# Designing a nanobody against a molybdopterin synthase subunit

The target is the molybdopterin synthase sulfur carrier subunit from Planctomycetota.

Target sequence: MPSTLLFFARARDLAGTDRARLEGPPPATVGELRRVLLDRYPALAPIAPHLLIAVNQAYAQDPDSIPDGAEIAVFPPVSGG

Starting nanobody, numbered sequentially along its chain: QVQLVESGGGLVQSGDSLRLSCTASGRISTFFLIGWYRQAPGKRRELVADIFKDGTTRYADSVKGRFTISRDNTKDTVYLQMNSLKPEDTAVYYCNAVDLKEKRDYWGKGTQVTVSS

Structure prediction before any mutation:
């Protein structure tokens, strides 16, 4: 099943959309997802390594797996000092 | 639908404290993430602090140790306690709330904080 991508705040601005579909099987992990997002949305480059990712309404870390058909929410990092 | 109203901004001196409030027209317990952003003249809007539904908090490095975010679900309000204010904290502060169930977010209109030296 396609996964749903939701973009918020600066991640939305850089992606150029508030939502999209991710066709085919999802990346195996959240860490791989970051690379997939950067490939599809190159304007995310300034923040891509530090994006906060939620999978099915739960905060997720890079080793976490992504279920088929997941809702993936993408948030900017907090600004560094 | 949901409205967010910020209050508590003002003009203060360096070293002073302010407490900002963000009150929602709906129940804040349903939001996945509520946060404070700020925008200084000529700069991009930046995330300052946020609080997750589970109570986990994040802070920008520039405000760690000085600012504290908290929420009161009975008053549908999120607070930003700002201590040891500096001129570089001068900005319009915006509340943002994320509703993942509805797949959208909401923004307040902002409140001005001005810190004079």
């Amino acid at each position: 099943m396609p996964s749903t991508l939701l973009f918020f705040a600066r991640a939305r601005d850089l992606a150029g959309t508030d939502r999209a579909r991710l066709e085919g099987p999802p990346p195996a992990t959240v860490g791989e997802l970051r690379r997939v997002l950067l490939d599809r949305y190159p304007a995310l480059a300034p923040i891509a390594p530090h994006l906060l990712i939620a999978v099915n309404q739960a905060y997720a870390q890079d080793p976490d797996s992504i279920p088929d058909g997941a809702e993936i929410a993408v948030f900017p990092p907090v600004s560094g000092g | 639908q949901v409205q967010l109203v910020e209050s508590g901004g003002g003009l203060v001196q360096s070293g002073d404290s302010l407490r900002l409030s963000c009150t929602a027209s709906g129940r804040i317990s349903t939001f996945f993430l509520i946060g404070w952003y700020r925008q200084a003249p000529g700069k991009r809007r930046e995330l300052v602090a946020d609080i997750f539904k589970d109570g986990t908090t994040r802070y920008a490095d520039s405000v760690k140790g000085r600012f504290t975010i908290s929420r009161d679900n009975t008053k549908d309000t999120v607070y930003l306690q700002m201590n040891s204010l500096k001129p570089e904290d001068t900005a319009v502060y915006y509340c943002n709330a994320v509703d993942l169930k509805e797949k959208r977010d909401y923004w307040g209109k902002g409140t001005q904080v001005t810190v004079s030296s």

All structures here are predicted, and every binding outcome is computed from them rather than measured.

## The hydrophobic centre

Would ordering F32→L/R58→K give a better predicted binder than the starting design?

Result: No, a worse one. Binder F32 in CDR1 rests against target A54, Q57 and F75, while binder R58 in CDR2 lies on target L52 and V78. The candidate cannot be placed reliably, so its contacts are unknown. Both mutations keep the general chemistry, suggesting that shape matters at one or both sites. The starting design remains the current lead.

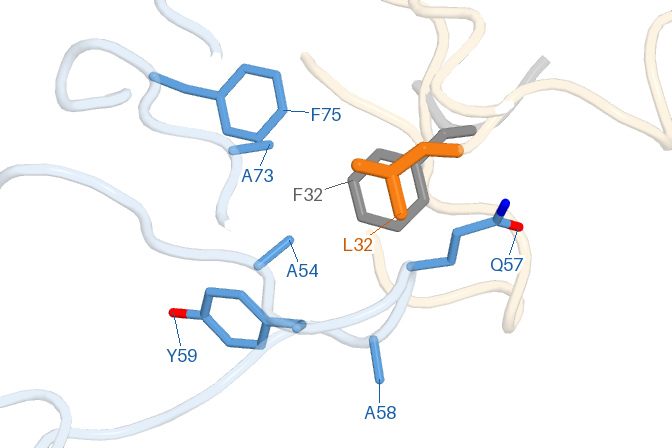
F32→L, with the old side chain in gray, the new one in orange and target residues, including A54, Q57 and F75, in blue. Each close-up shows one of several predicted models, with close polar atoms joined by dashes; the text follows the consensus of the predictions, so the two can differ.

Is F52→A/L100→I expected to improve, impair or maintain binding?

Result: It likely impairs binding. Binder F52 in CDR2 covers target L52, and binder L100 in CDR3 meets target F8, Q57 and A73. No dependable complex emerges for the candidate. Alanine removes most of a nonpolar side chain and isoleucine moves a branch toward the backbone, either of which could loosen the fit.

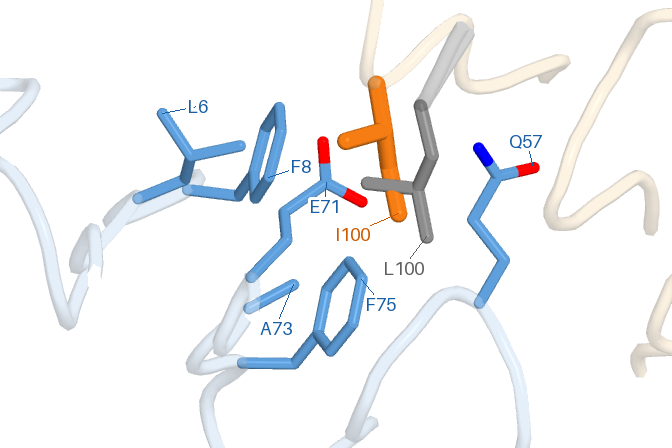
L100→I beside target F8, Q57, A73 and F75.

What happens to predicted binding with F32→W/R58→S?

Result: It gets weaker, and the nanobody's position becomes uncertain. Tryptophan may be too large for the site on target A54, Q57 and F75. Serine is probably too short to replace arginine against target L52 and V78.

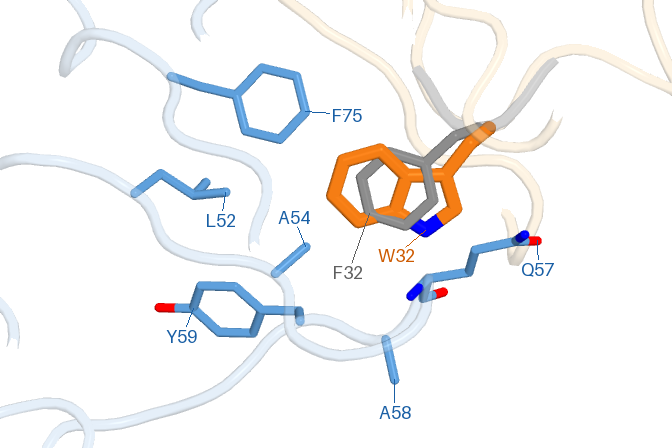
F32→W, laid onto the earlier design's pose, near target A54, Q57 and F75.

Does F52→Y/L100→V undermine what the current lead is predicted to do well?

Result: Yes, it undermines modelled binding. With no trustworthy arrangement to inspect, the cause is a matter of inference. Tyrosine brings a polar hydroxyl toward nonpolar target L52, while valine has less reach than leucine toward target F8, Q57 and A73.

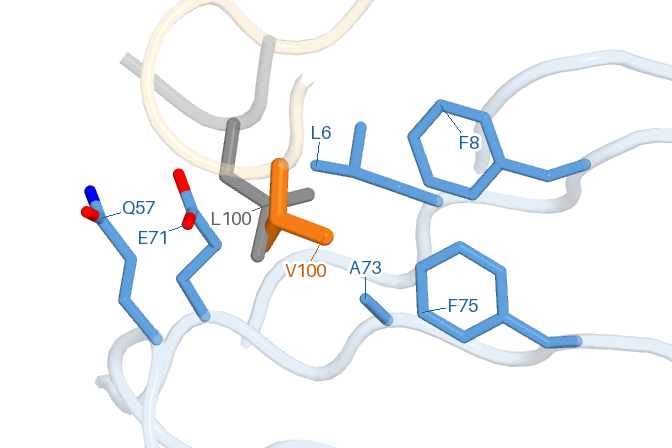
L100→V among target F8, Q57, A73 and F75.

Would the L33→F/L100→F candidate be expected to bind more weakly than the current lead, or more strongly?

Result: More weakly, most likely. Binder L33 in CDR1 touches target F75, and binder L100 sits nearby on target F8, Q57 and A73. New rings might crowd this already aromatic surface, although the candidate's placement is too uncertain to show it.

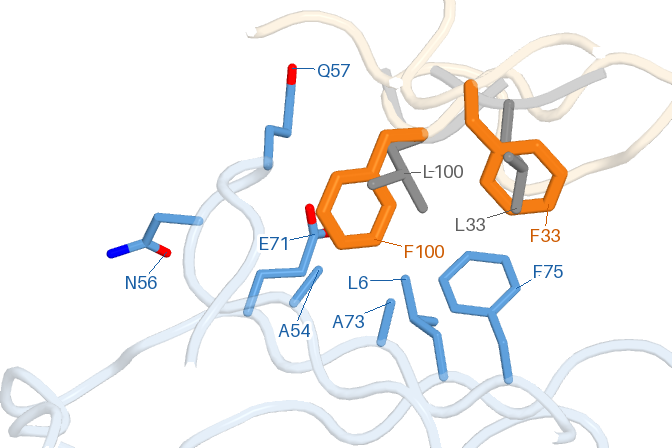
L33→F/L100→F near target Q57, A73 and F75.

Would F32→Q/R58→P make a better binder in the predictions?

Result: No, a worse one, with no clear docking position. Glutamine puts a polar amide where a ring lay against target A54 and F75. Proline gives up arginine's reach to target L52 and V78 and may also distort the binder's backbone.

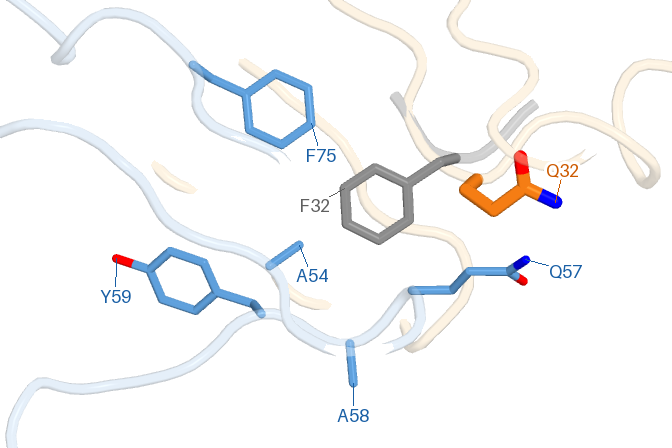
F32→Q facing target A54, Q57, Y59 and F75.

Should L33→I/V98→L improve, impair or maintain modelled binding?

Result: It likely impairs it. Binder L33 and V98 both contact target F75, and V98, in CDR3, also meets target F8. The new contacts cannot be read with confidence. Since both side chains stay nonpolar, hydrophobicity alone seems insufficient here, and size or branching may matter too.

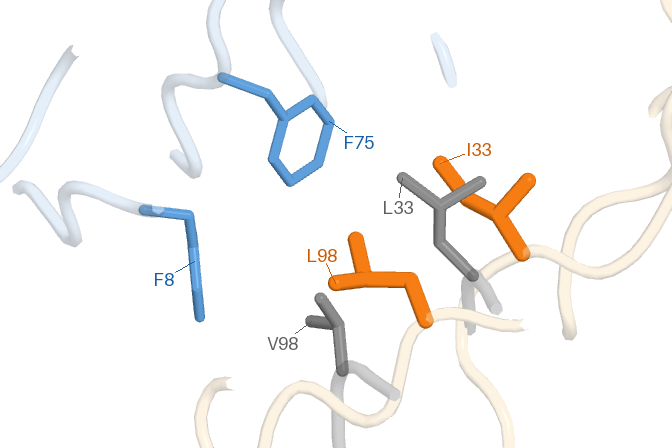
L33→I/V98→L beside target F8 and F75.

## CDR3 and the surface around target F8

What is predicted for binding if we go with L100→S/R104→Y?

Result: Binding is expected to weaken. Binder L100 lies against target F8, Q57 and A73, whereas binder R104 only grazes that same F8. Losing the leucine's nonpolar bulk is the more obvious suspect, but the candidate has no settled placement and the mutations are not tested separately.

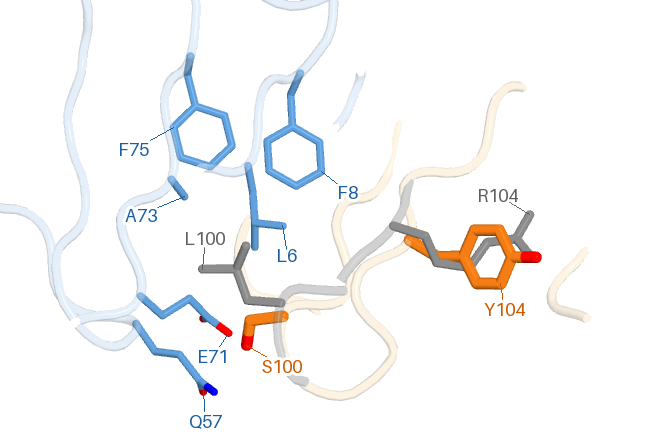
L100→S/R104→Y, superimposed on the earlier design's pose, with target F8, Q57 and A73.

Does L100→F/D105→G undercut the current lead's predicted binding?

Result: Yes, it does. Binder D105 rests on target F8 and forms a salt bridge with target R12. Glycine cannot make that bridge and may loosen the loop, while phenylalanine may fit poorly in the space held by binder L100. The modelled complex is too doubtful to distinguish these explanations.

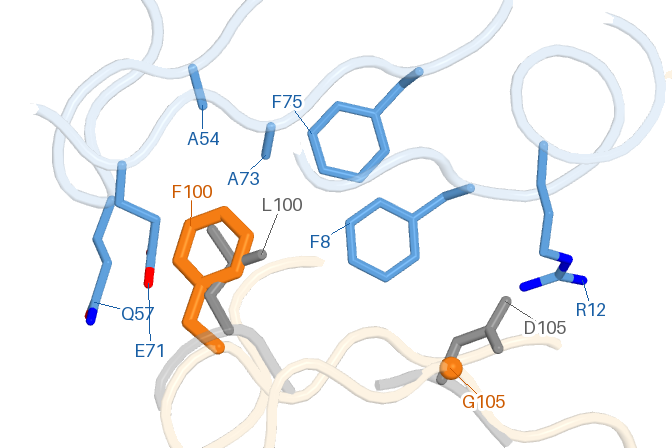
L100→F/D105→G, laid onto the earlier design's pose, near target F8, R12, A73 and F75.

Would L33→Y/V98→I give weaker or stronger computed binding than the current lead?

Result: Weaker, most likely. Both mutations add bulk where binder L33 and V98 already meet target F75, with target F8 alongside. No reliable binding geometry is found. As with L33→I/V98→L, the outcome suggests a snug fit that tolerates little reshaping.

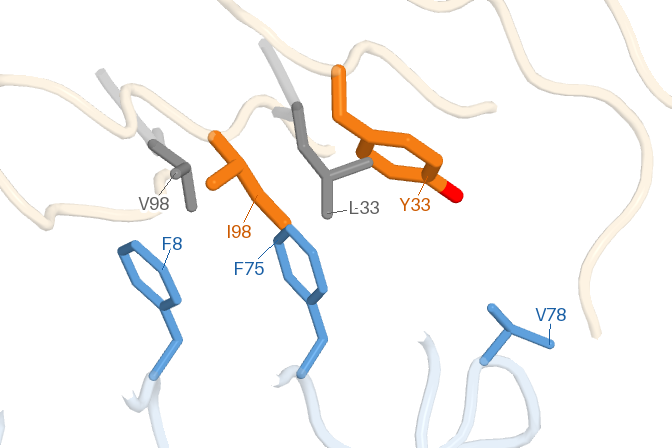
L33→Y/V98→I next to target F8, F75 and V78.

Would ordering R104→Y/D105→E be expected to yield a better binder?

Result: No, a worse one is predicted, and its contacts are unresolved. Glutamate keeps the charge of binder D105, but its extra carbon may misalign the salt bridge to target R12. Tyrosine, replacing a binder arginine that just brushes target F8, could also contribute.

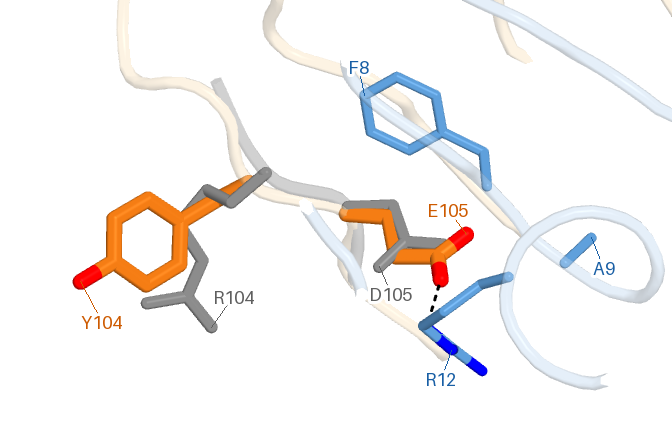
R104→Y/D105→E near target F8, A9 and R12.

## The interface edges and CDR1

Is R58→Y/Y59→L predicted to improve, impair or maintain binding?

Result: It likely impairs binding, and by a large margin. Binder R58 lies across target L52 and V78, while binder Y59 hardly reaches that valine. A rigid ring may be unable to follow arginine's path, and losing the binder's own tyrosine could unsettle CDR2. Without a credible complex, the size of the drop is unexplained.

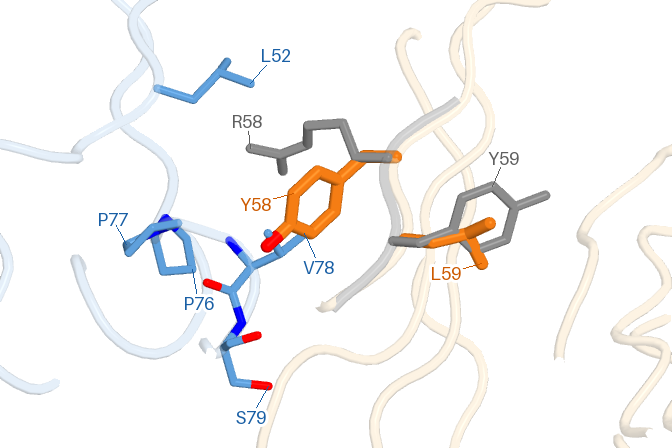
R58→Y/Y59→L, overlaid on the earlier design's pose, with target L52, P76, V78 and S79.

How does modelled binding respond to K101→S/K103→D?

Result: It gets weaker. Binder K101 only skims target Q57, but binder K103 touches target L6, makes a backbone hydrogen bond to target R19 and forms a salt bridge with target E71. Aspartate would be expected to repel that glutamate, though the candidate cannot be positioned well enough to confirm this.

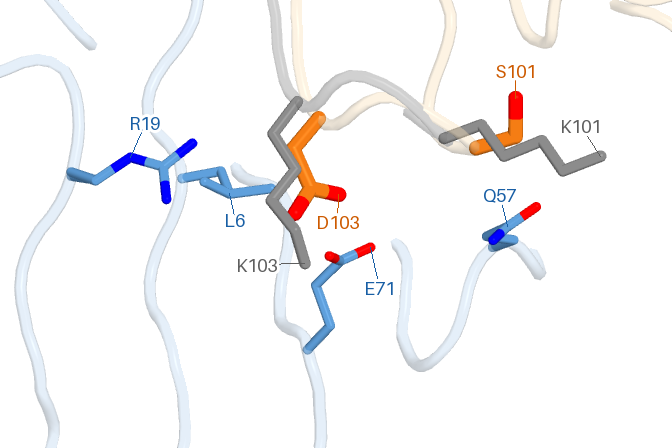
K101→S/K103→D beside target L6, R19, Q57 and E71.

Does F32→D/L33→Y undermine the current lead's expected hold on the target?

Result: Yes, it is predicted to, and no convincing binding mode remains. Both original side chains contact target F75. Burying aspartate's charge there would probably be costly, and tyrosine may be too bulky for the leucine's place.

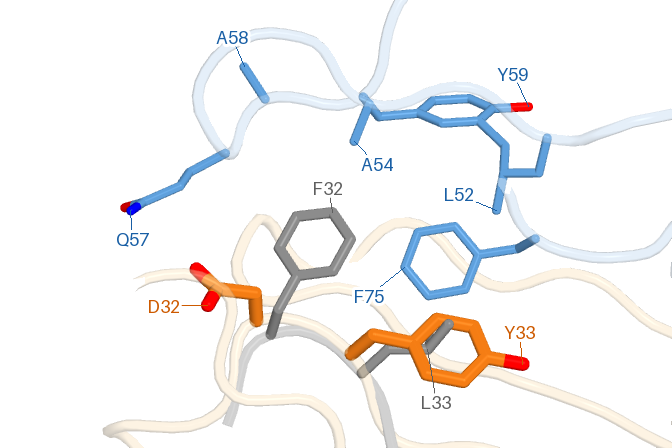
F32→D/L33→Y facing target A54, Q57, Y59 and F75.

Is the F32→W/L33→K candidate predicted to bind more weakly or more strongly than the current lead?

Result: More weakly, most likely. Tryptophan enlarges the ring facing target A54, Q57 and F75, and lysine brings a charge to the same nonpolar patch. Either could disturb the fit, but where the new side chains settle is unclear.

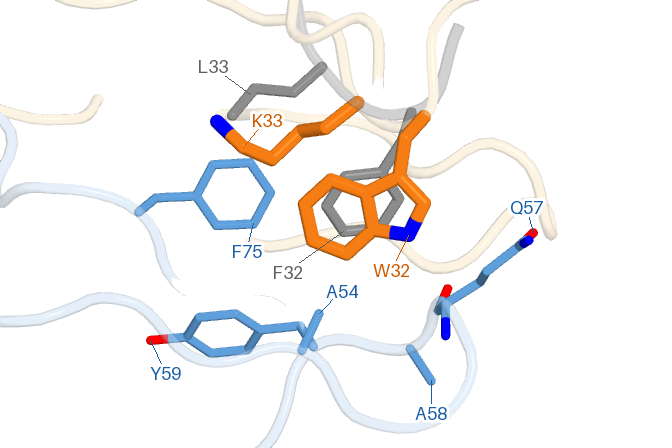
F32→W/L33→K near target A54, Q57 and F75.

## The flanks near target Y59 and E71

Would ordering K53→Y/K103→R give a better predicted binder than the current lead?

Result: Yes, a better one. Binder K53 has no steady target contact, whereas tyrosine there lightly touches target Q57, A58 and Y59. Binder R103 keeps the lysine's contact with target L6, its backbone hydrogen bond to target R19 and its salt bridge with target E71, and now also packs against that glutamate. Arginine's broad charged group, the new ring or both may account for the gain. This candidate becomes the current lead.

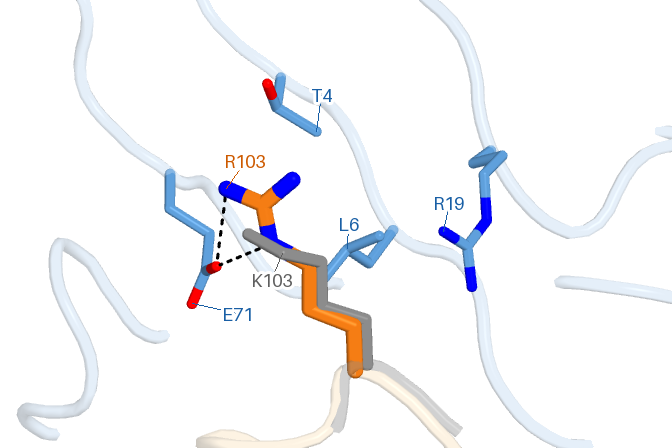
K103→R among target T4, L6, R19 and E71.

Is Y53→R/D105→E expected to improve, impair or maintain binding?

Result: It likely impairs binding. Arginine at binder position 53 still brushes target Q57 but loses the light contact with target A58 and Y59. Binder E105 stays on target F8 and gains a hydrogen bond to the backbone of target A9, which binder W107 now also touches. However, the salt bridge to target R12 disappears, suggesting that the shorter aspartate suits this site better. Neither mutation is kept.

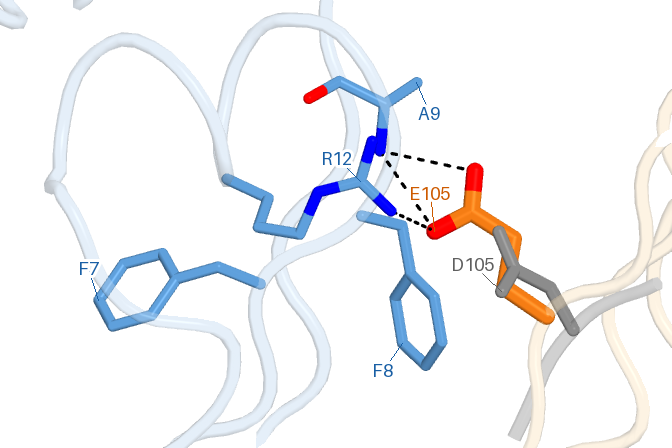
D105→E beside target F8, A9 and R12.

What happens to predicted binding if we go with F52→I/K101→R?

Result: It improves greatly. Binder F52 rests on target L52, and isoleucine keeps that contact while adding target Y59. Binder R101, like the lysine before it, only grazes target Q57. Elsewhere, binder F32 now reaches target L52, and binder E46 recovers the hydrogen bond and packing with target S79 seen in the starting design. A compact, branched side chain may let the surfaces settle closer, though neither mutation is tested alone. Both are carried into the current lead.

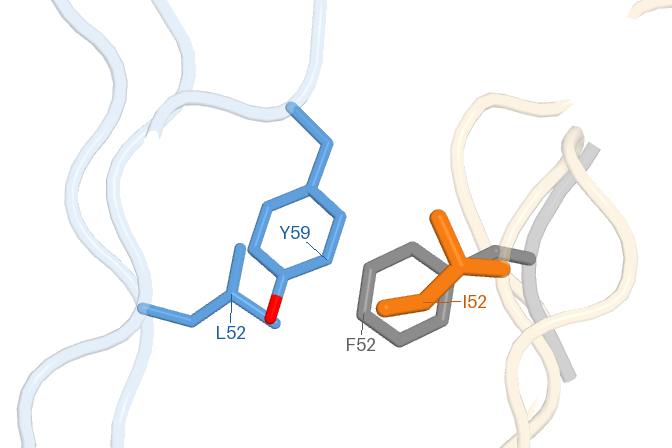
F52→I against target L52 and Y59.

Does F32→Q/R103→Y undermine what the current lead does well in the predictions?

Result: Yes, modelled binding is far weaker. In the current lead, binder F32 nestles among target L52, A54, Q57, A58, Y59 and F75. Binder R103 touches target L6 and pairs with target E71, despite lying near the like charge of target R19. The candidate cannot be docked with confidence, plausibly because it gives up both a central ring and a salt bridge. The current lead stands.

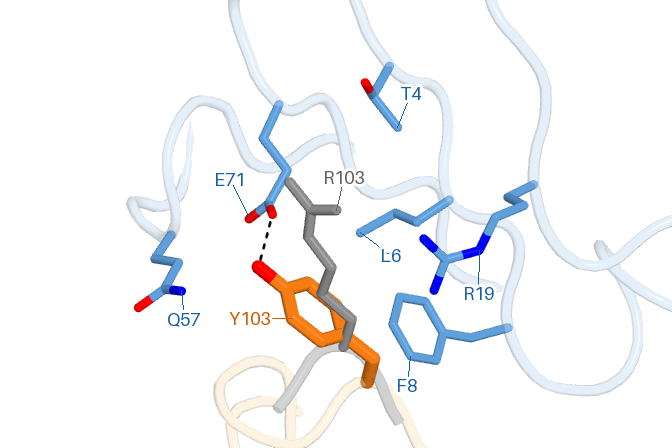
R103→Y near target L6, R19 and E71.

## The whole interface

The best design overall carries F52→I/K53→Y/K101→R/K103→R. It is predicted to bind far better than the starting nanobody, with moderate confidence in the modelled interface.

Final sequence: QVQLVESGGGLVQSGDSLRLSCTASGRISTFFLIGWYRQAPGKRRELVADIIYDGTTRYADSVKGRFTISRDNTKDTVYLQMNSLKPEDTAVYYCNAVDLRERRDYWGKGTQVTVSS

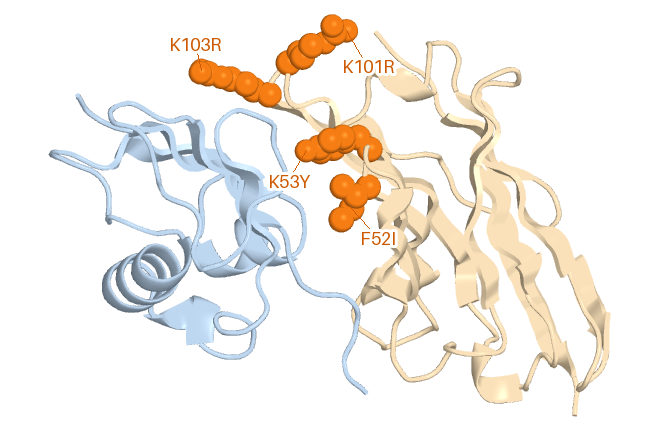
The final complex, with the target in pale blue, the binder in pale orange and the side chains that differ from the start as orange spheres.

The predictions favor a closely fitted nonpolar centre, with binder F32, L33, V98 and L100 gathered around target F75, and the last two also on target F8. Every candidate that alters one of these fares worse. Because mutations always come in pairs, however, the preference at any single position is an inference.

In CDR2, the favored binder has a branched aliphatic I52 against target L52 and Y59. Its aromatic Y53 lies on target A58 and Y59 and hydrogen bonds to the latter's backbone. Its long R58 spans target L52 and V78 and hydrogen bonds to the backbone of target P76.

In CDR3, the predictions favor complementary charges, with binder R103 facing target E71 and the short binder D105 facing target R12. The framework adds contacts that no candidate tests, including binder Y37 on target A9, and binder E46, L47, A60 and D61 around target S79.

The predictions argue against polar, charged or bulkier residues in the centre, against replacing binder R58, and against removing or reversing the charges in either salt bridge. Even conservative mutations, such as L100→I or D105→E, appear only in candidates with weaker predicted binding.